Side-chain swaps in a nanobody against a TetR family transcriptional regulator

Target sequence: MGIKERRDVEKEEMKKKIMDAAIEVIEQEGYEKLSIRKIAAKIEYSPTTIYLYYKDKAEIITDMSDQLYNKVMGDVVAVLNKEAASPVDKQVHDSLCVFIKGLCSEPEMVKAVMHSGINVIFANDSIGKPTNPGIDMLDHLVSNGITQKVFKPGIENNSWMIVSASLGFVLSSFGSQLYLLDNFHKHVDDFVDILMGGIRQ

Starting nanobody: QWQLVESGGGLVQAGGSLRLSCTASGFLLSTPIMGWYRQTAGNEREWVAFIFPGGYTLYADSVKGRFTISRDNAKNTVYLQMNSLKPEDTAVYYCATEGGSRGSGSSWGQGTPVTVSS

Predicted structure:
Amino acid sequence: MGIKERRDVEKEEMKKKIMDAAIEVIEQEGYEKLSIRKIAAKIEYSPTTIYLYYKDKAEIITDMSDQLYNKVMGDVVAVLNKEAASPVDKQVHDSLCVFIKGLCSEPEMVKAVMHSGINVIFANDSIGKPTNPGIDMLDHLVSNGITQKVFKPGIENNSWMIVSASLGFVLSSFGSQLYLLDNFHKHVDDFVDILMGGIRQ
Amino acid sequence: QWQLVESGGGLVQAGGSLRLSCTASGFLLSTPIMGWYRQTAGNEREWVAFIFPGGYTLYADSVKGRFTISRDNAKNTVYLQMNSLKPEDTAVYYCATEGGSRGSGSSWGQGTPVTVSS
Repeated sequence: MGIKERRDVEKEEMKKKIMDAAIEVIEQEGYEKLSIRKIAAKIEYSPTTIYLYYKDKAEIITDMSDQLYNKVMGDVVAVLNKEAASPVDKQVHDSLCVFIKGLCSEPEMVKAVMHSGINVIFANDSIGKPTNPGIDMLDHLVSNGITQKVFKPGIENNSWMIVSASLGFVLSSFGSQLYLLDNFHKHVDDFVDILMGGIRQ
Repeated sequence: QWQLVESGGGLVQAGGSLRLSCTASGFLLSTPIMGWYRQTAGNEREWVAFIFPGGYTLYADSVKGRFTISRDNAKNTVYLQMNSLKPEDTAVYYCATEGGSRGSGSSWGQGTPVTVSS
């Protein structure tokens, strides 16, 4: 392992320490009260040290959002690789289930991102244009299913709506702690079946 | 501070090939979704290709079948192999992490210009 790789690992460890502190501040005081100075104080570093890694609190939350997203998308890709020979509706179904379960396994991080006001669906504030590779991946799967006559035509670019509904389910589950129920995985499957009922031919 | 550095652009005749490289410093490329984007003068930056953790890839319709995105984790580098180039592919090409905290112009660097002559 080279010197450059060791530096990169050390930077990522510090970024995680900063992010964990930011989550604690957001939980205790809300996003509006989050500041670099409060984060620095919580982990016993100087604000100057924090600024070596992040320009402002918005950049911390954006990086938090990116890491959560990349982790969950990694799990989705693992399902797609395992199910490459499966019917496309099974691929979509299981991908949505893994997406929802992945987010529900990180409730504090998801809450922090959603409370920040960051647009988790569209990166450039353009509602009509998807800027999210996960949505583009789902659009690709849906398009394949339309070609195979598994999914109904006319929905080729509506995957952002499916993702929006999935996020609504995730957030609803936090407020009532539904993710603690013995039958939560059944509820996720049932919810995704409702969504699939809207797109199957 | 982390950086992405694009390279490999240049002038090429239509039908030719180029391979673009994107090397990261300050973070590991193995974890994030990585993308290539391009921008022609006076137009918005458009998505070209994505590579996900685990190797799943997506392509814009305009480049599908001609371009290939790949990742070499040992070199901390993402590539875009561009074959059967057309004059319409003329643009400045940028790499980026998806949804990245580095959406600022400085985190994209200057990009790498590609000119495809007829």

The site on this TetR family regulator was largely helical. In CDR2 of the starting binder, F52 lay against target M73, V77, P133 and M137, and Y56 against target V77, L80 and M137. Around them, binder P53 met target G74, binder F50 met target P133 and D136, and binder L58 met target D136, M137 and H140. In CDR1, I33 touched target Y69, M73 and P133 and made a backbone hydrogen bond to N70, while binder G26 and L28 reached target D8. CDR3 rested E98 on target P133.

Every structure and outcome here was computed, and none came from a binding measurement. Residues were numbered sequentially along each chain, not by an antibody scheme. Each mutant carried swaps in the binder and was compared with the baseline, the best design up to that point.

1. F52W with R102K was expected to hurt badly. Tryptophan enlarged the ring facing target M73, V77, P133 and M137, possibly crowding that patch, while lysine replaced a CDR3 arginine that had no stable partner. The mutant could not be placed reliably on the target, and the starting design remained the baseline.

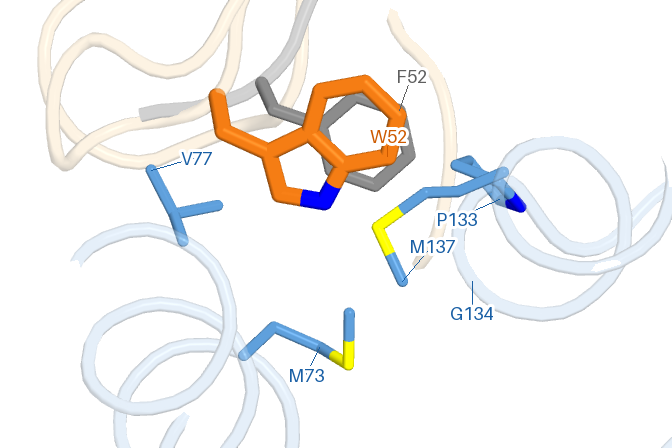
F52W beside target M73, V77, P133 and M137, with the old side chain gray, the new one orange and target residues blue. The close-ups each come from a single predicted structure, whose polar contacts are dashed; a bond that most other predictions lack is treated as absent in the text.

2. G26I with P53S was predicted to hurt. Binder G26 had bonded through its backbone to target D8, and binder P53 had rested on target G74. Replacing glycine restricts a backbone and replacing proline loosens it, so either loop may have changed shape, but no trustworthy pose emerged to show it.

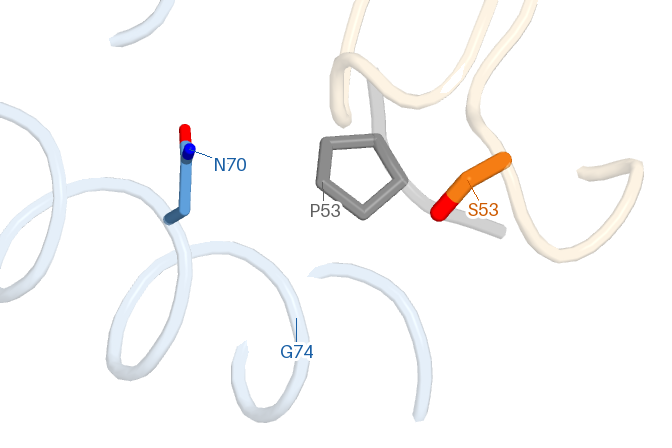
P53S near target N70 and G74.

3. Pairing F52Y with G99Y was expected to hurt. The first swap brought a hydroxyl to the nonpolar patch around target M73 and M137, and the second put a ring where glycine had only grazed target D66. Burying an unpaired hydroxyl can be costly, although the mutant's uncertain placement left the cause open.

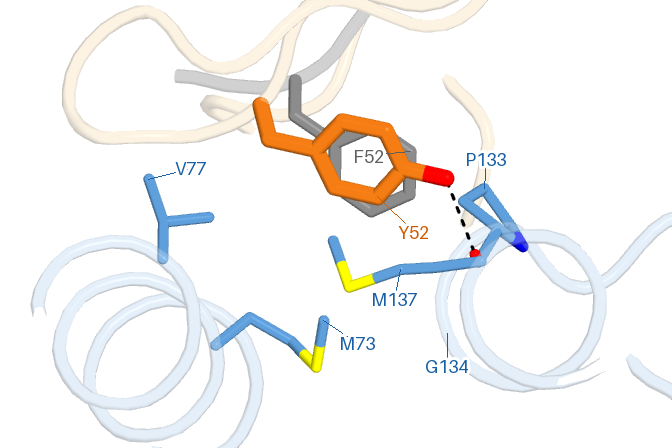
F52Y among target M73, V77, P133 and M137.

4. F50N with F52M was expected to help greatly, and both swaps entered the baseline. Binder M52 kept the phenylalanine's four partners, while the smaller N50 touched target P133 but no longer D136. The pose shifted, adding hydrogen bonds from the binder's G54 backbone to target N81 and from binder Y56 to target H140. Binder L58 traded target H140 for P133, which binder E98 left. Less bulk may have let CDR2 settle more favorably, though neither swap could be credited alone.

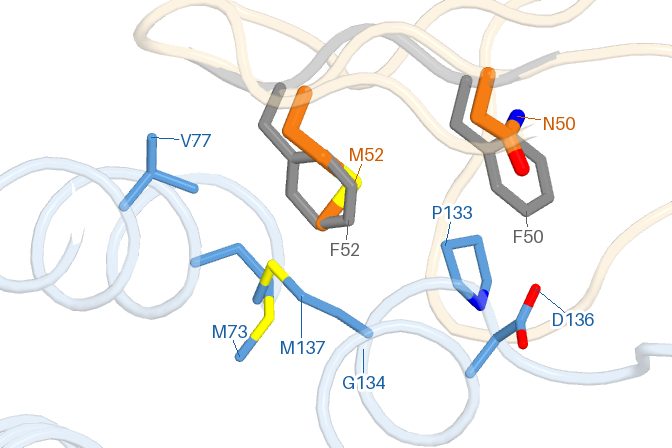
F50N and F52M with target M73, V77, P133, D136 and M137.

5. For G100W with R102L, the prediction was that they would hurt severely. In the baseline, binder R102 had come to form a salt bridge with target D136 and a backbone hydrogen bond with T131. Leucine lost both and lay against target A123 and I127 in a shifted pose. Binder W100 reached many nonpolar target residues, including Y69, M114 and V120, but its backbone bonded to D66 instead of N132. The added burial apparently could not offset the lost polar links.

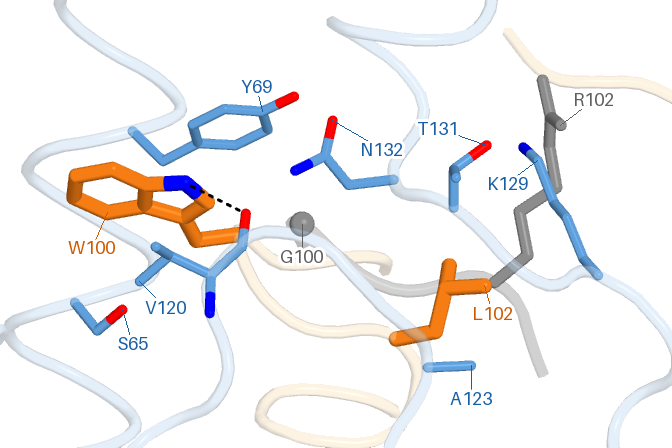
G100W and R102L with target Y69, V120, A123, T131 and N132.

6. L58V with G100Y was expected to hurt considerably. Valine shortened a side chain that had reached target P133 and D136, and tyrosine replaced the glycine whose backbone bonded to target N132. Either could have unsettled the hold on this stretch, but the new contacts could not be modelled with confidence.

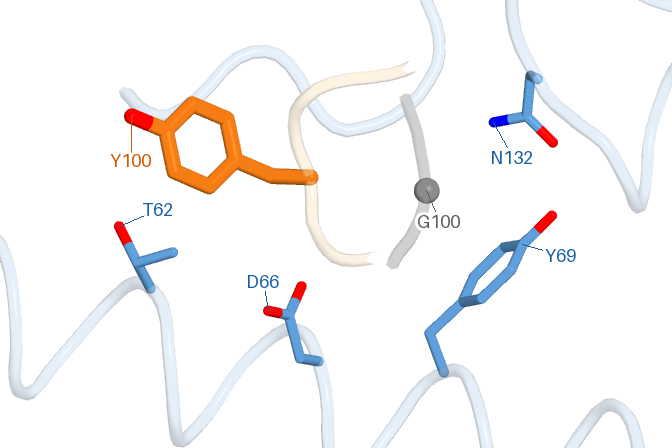
G100Y, laid onto the earlier design's pose, near target T62, D66, Y69 and N132.

7. The mutant carrying I33F and R102G was predicted to hurt binding sharply. Binder I33 had fitted against target Y69, M73 and P133, where a rigid ring may have been too large. Glycine at binder position 102 could not keep the salt bridge to target D136. No dependable pose was found.

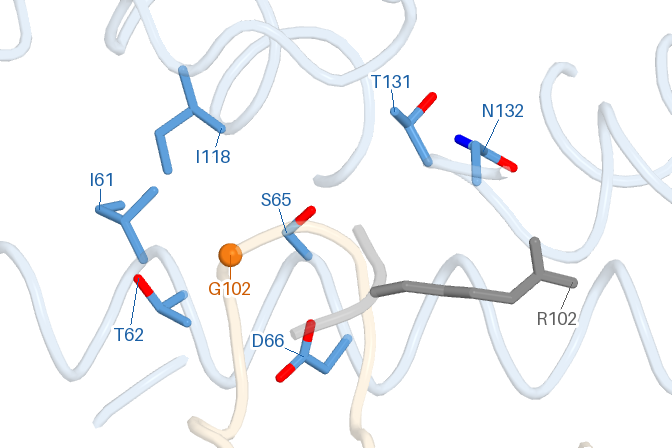
R102G, overlaid on the earlier design's pose, with target S65, D66, T131 and N132.

8. I33M with G99K was expected to hurt a great deal. Methionine replaced the branched side chain lying on target Y69, M73 and P133, and lysine added bulk and charge where glycine had skimmed target D66, Y69 and P133. The nearby aspartate evidently offered no rescue, though the complex was too uncertain to say why.

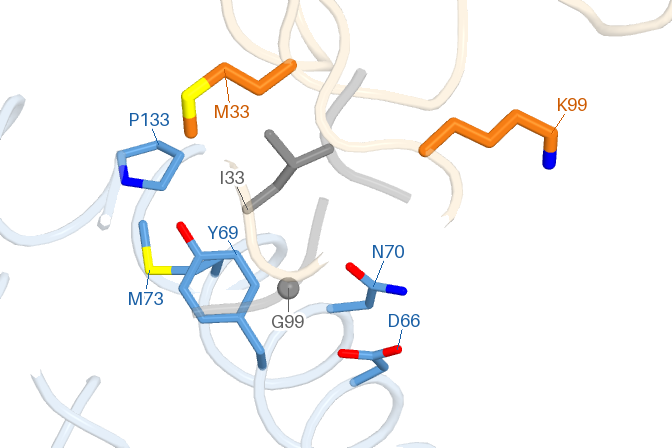
I33M and G99K beside target D66, Y69, M73 and P133.

9. Together, E98Q and S101W were predicted to hurt heavily. The original residues had only brushed the target, at N70 and T131 respectively, and the mutant had no convincing placement. The contacts did not explain the loss.

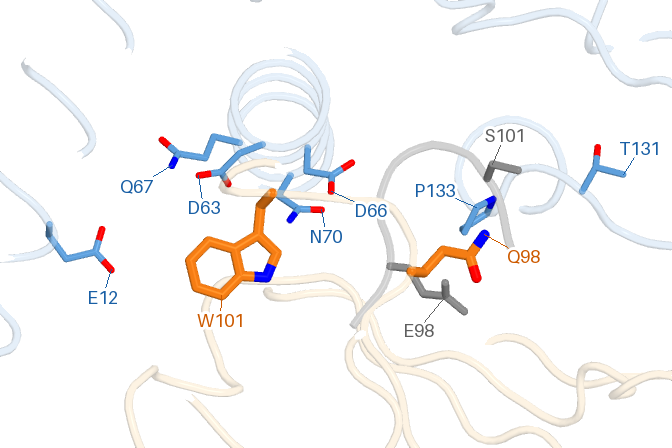
E98Q and S101W, laid onto the earlier design's pose, near target D66, N70, T131 and P133.

10. G99W with R102W was expected to hurt substantially. Tryptophan could not reproduce the charge pairing between binder R102 and target D136, and the space near target Y69 may have been too tight for a ring at binder position 99. Without a reliable structure, both explanations remained inferences.

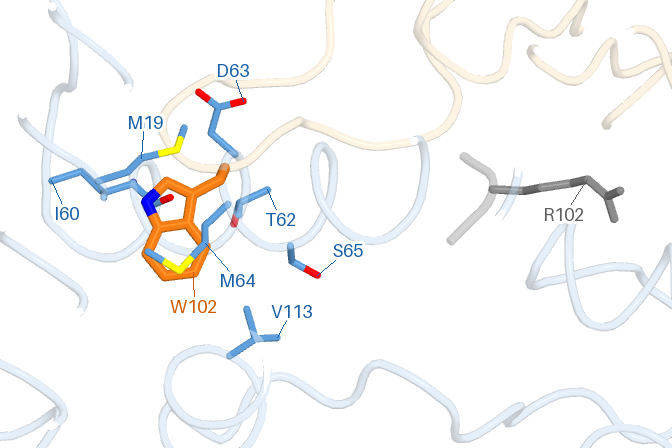
R102W, superposed on the earlier design's pose, with target T62, D63, S65 and V113.

11. Combining N50F with G100M was predicted to hurt badly. The first swap restored the starting ring beside target P133, and the second added a side chain where the binder's backbone bonded to target N132. Renewed bulk may have undone the earlier settling of CDR2, but the pose was unresolved and the two effects could not be separated.

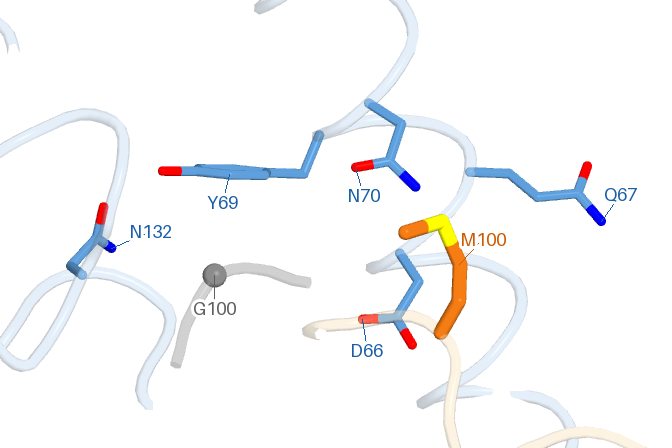
G100M, laid onto the earlier design's pose, near target D66, Y69, N70 and N132.

12. Y56L with G99A was expected to hurt. Binder Y56 had covered target V77, L80 and M137 and hydrogen-bonded to H140. In a different pose, leucine reached only target V77 and A78, and binder A99 found no lasting partner. Tyrosine's combination of a broad ring and a polar tip seemed better suited to this surface.

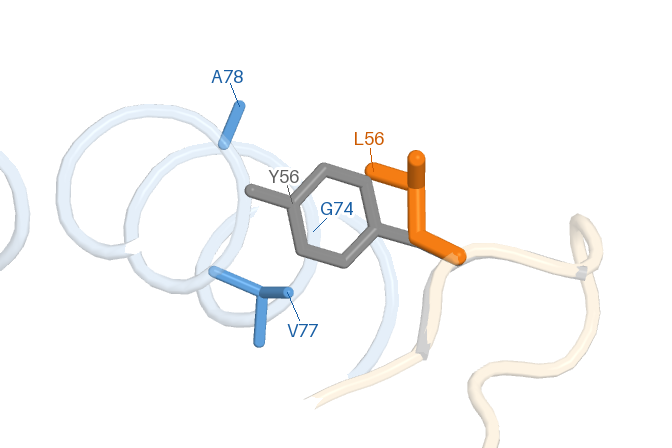
Y56L near target G74, V77 and A78, with the old binder laid onto the new pose.

13. G100W with S101L was expected to help, and this mutant became the baseline. Binder W100 kept the backbone bond to target N132, lay against S65, Y69 and V120, and added hydrogen bonds to S65. Binder L101 spread along the largely nonpolar target loop from N119 to A123, whereas serine had hardly reached T131. Binder N50 left target P133. Unlike in mutant 5, the tryptophan came with the salt bridge from binder R102 intact, which may account for part of the difference.

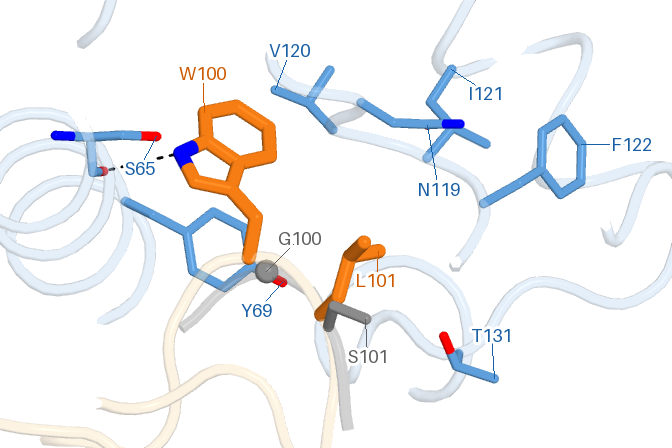
G100W and S101L with target S65, Y69, N119, V120, I121 and F122.

14. M52F with R102L was predicted to hurt. Phenylalanine touched the same target residues as methionine, and binder L58 moved from target P133 to H140. Binder L102 preserved the backbone bond to target T131 but lost the salt bridge to D136, making the missing charge the likelier cause.

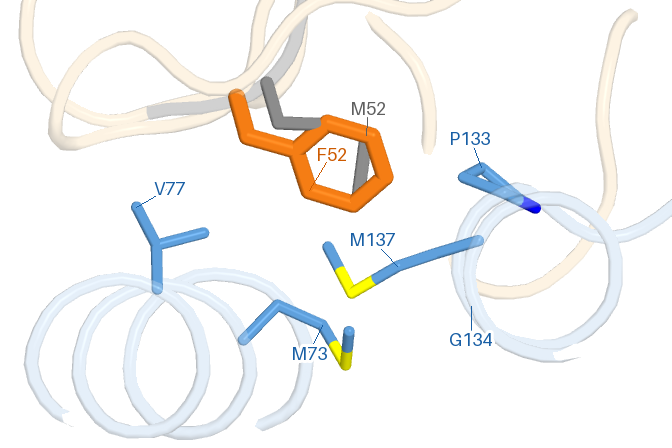
M52F among target M73, V77, P133 and M137.

15. The swaps G26I and Y56N were expected to hurt greatly. The binder took a different pose, in which its N56 only grazed target V77, giving up the tyrosine's cover of V77, L80 and M137. Binder I26 lost glycine's faint contact with target D8. Asparagine was probably too small and polar for its patch, though both mutants containing G26I fared poorly.

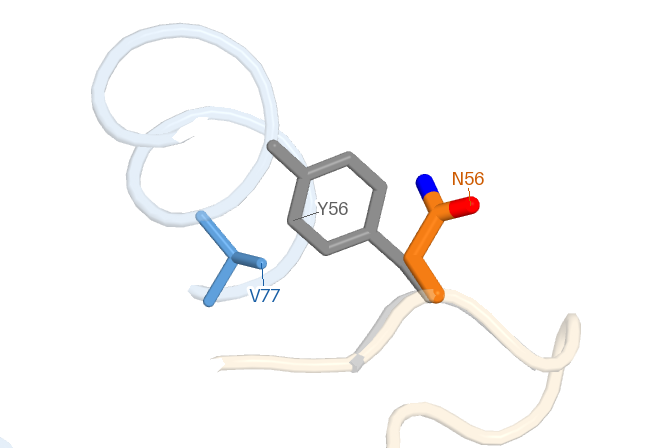
Y56N beside target V77, with the old binder laid onto the new pose.

16. W100M with R102G was predicted to hurt severely. The swaps removed both the ring that bonded to target S65 and the charge that paired with target D136. CDR3 may have been left too flexible and weakly anchored, and no credible pose was obtained.

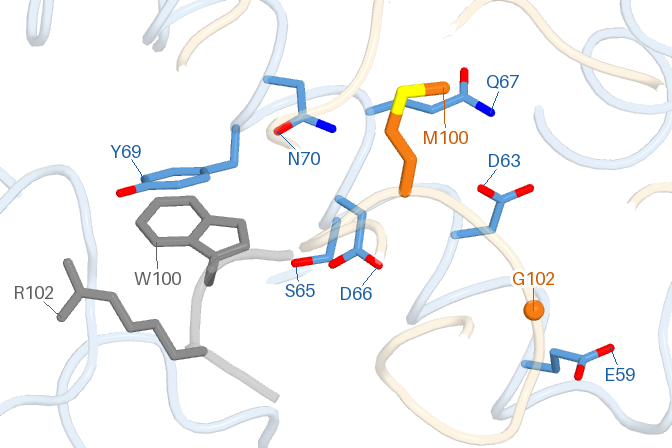
W100M and R102G, overlaid on the earlier design's pose, near target S65, D66, Y69 and N70.

17. P32Y with M52F was expected to help, and both were carried into the baseline. Where proline had scarcely met target N70, binder Y32 lay against it and hydrogen-bonded to target Q67, although binder I33 lost its packing on N70. Binder F52 added target G134 to methionine's partners. Since M52F had also appeared in the unfavorable mutant 14, the tyrosine was a plausible contributor, but it was never tested alone.

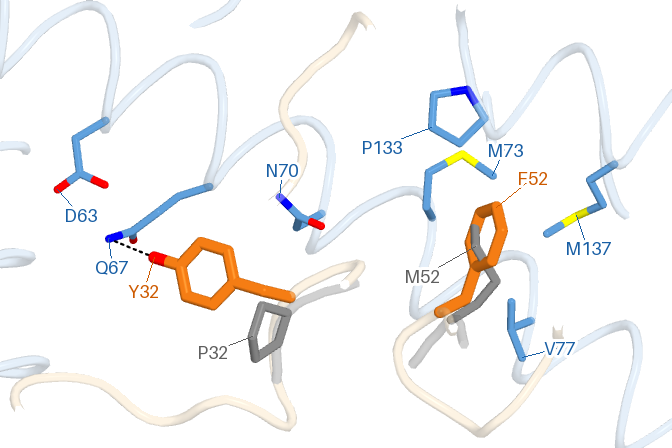
P32Y and M52F with target Q67, N70, M73, V77, P133 and M137.

18. W100M with L101R was expected to make little difference, so the baseline stood. Binder M100 retained target Y69, V120 and the backbone bond to N132, but lost target S65, F99, L103, M114 and L167. Binder R101 only skimmed the loop that leucine had covered. The contacts did not explain why these losses cost so little.

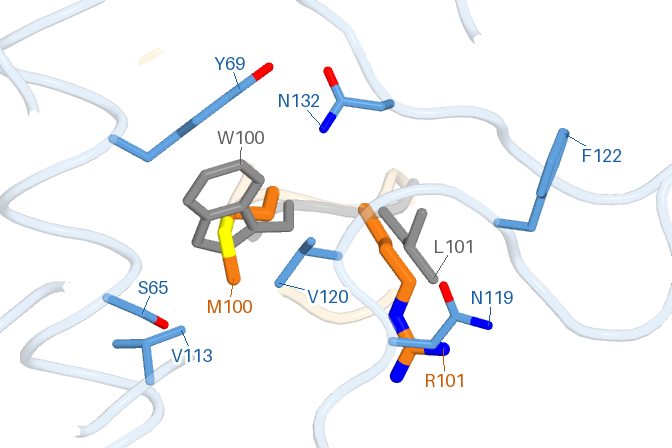
W100M and L101R with target S65, Y69, N119, V120, F122 and N132.

The best design overall was mutant 17, predicted to be far better than the start. It carried P32Y, F50N, G100W and S101L, with position 52 back at phenylalanine.

Final nanobody: QWQLVESGGGLVQAGGSLRLSCTASGFLLSTYIMGWYRQTAGNEREWVANIFPGGYTLYADSVKGRFTISRDNAKNTVYLQMNSLKPEDTAVYYCATEGWLRGSGSSWGQGTPVTVSS

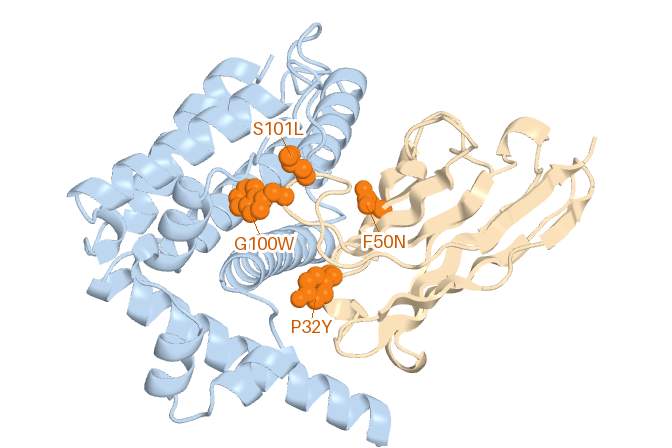
The final complex, with the target pale blue, the binder pale orange and side chains that differ from the start as orange spheres.

The predictions favored a binder that covered the target's nonpolar patch around M73, V77, P133 and M137, using isoleucine at binder position 33, phenylalanine or methionine at 52, and tyrosine at 56. The better designs had the smaller asparagine at 50, and the best added a tyrosine at 32 that reached target Q67.

In CDR3, they favored arginine at 102, paired with target D136. Every mutant that replaced it fared worse, though each carried a second swap. With that arginine present, tryptophan at 100 and leucine at 101 extended the interface toward target S65 and V120, while methionine and arginine in those places did about as well.

The changes to avoid, judged only from paired swaps, were rings larger than phenylalanine at binder position 52, smaller side chains at 56, any of the tested side chains in place of G99, and replacement of I33 or R102.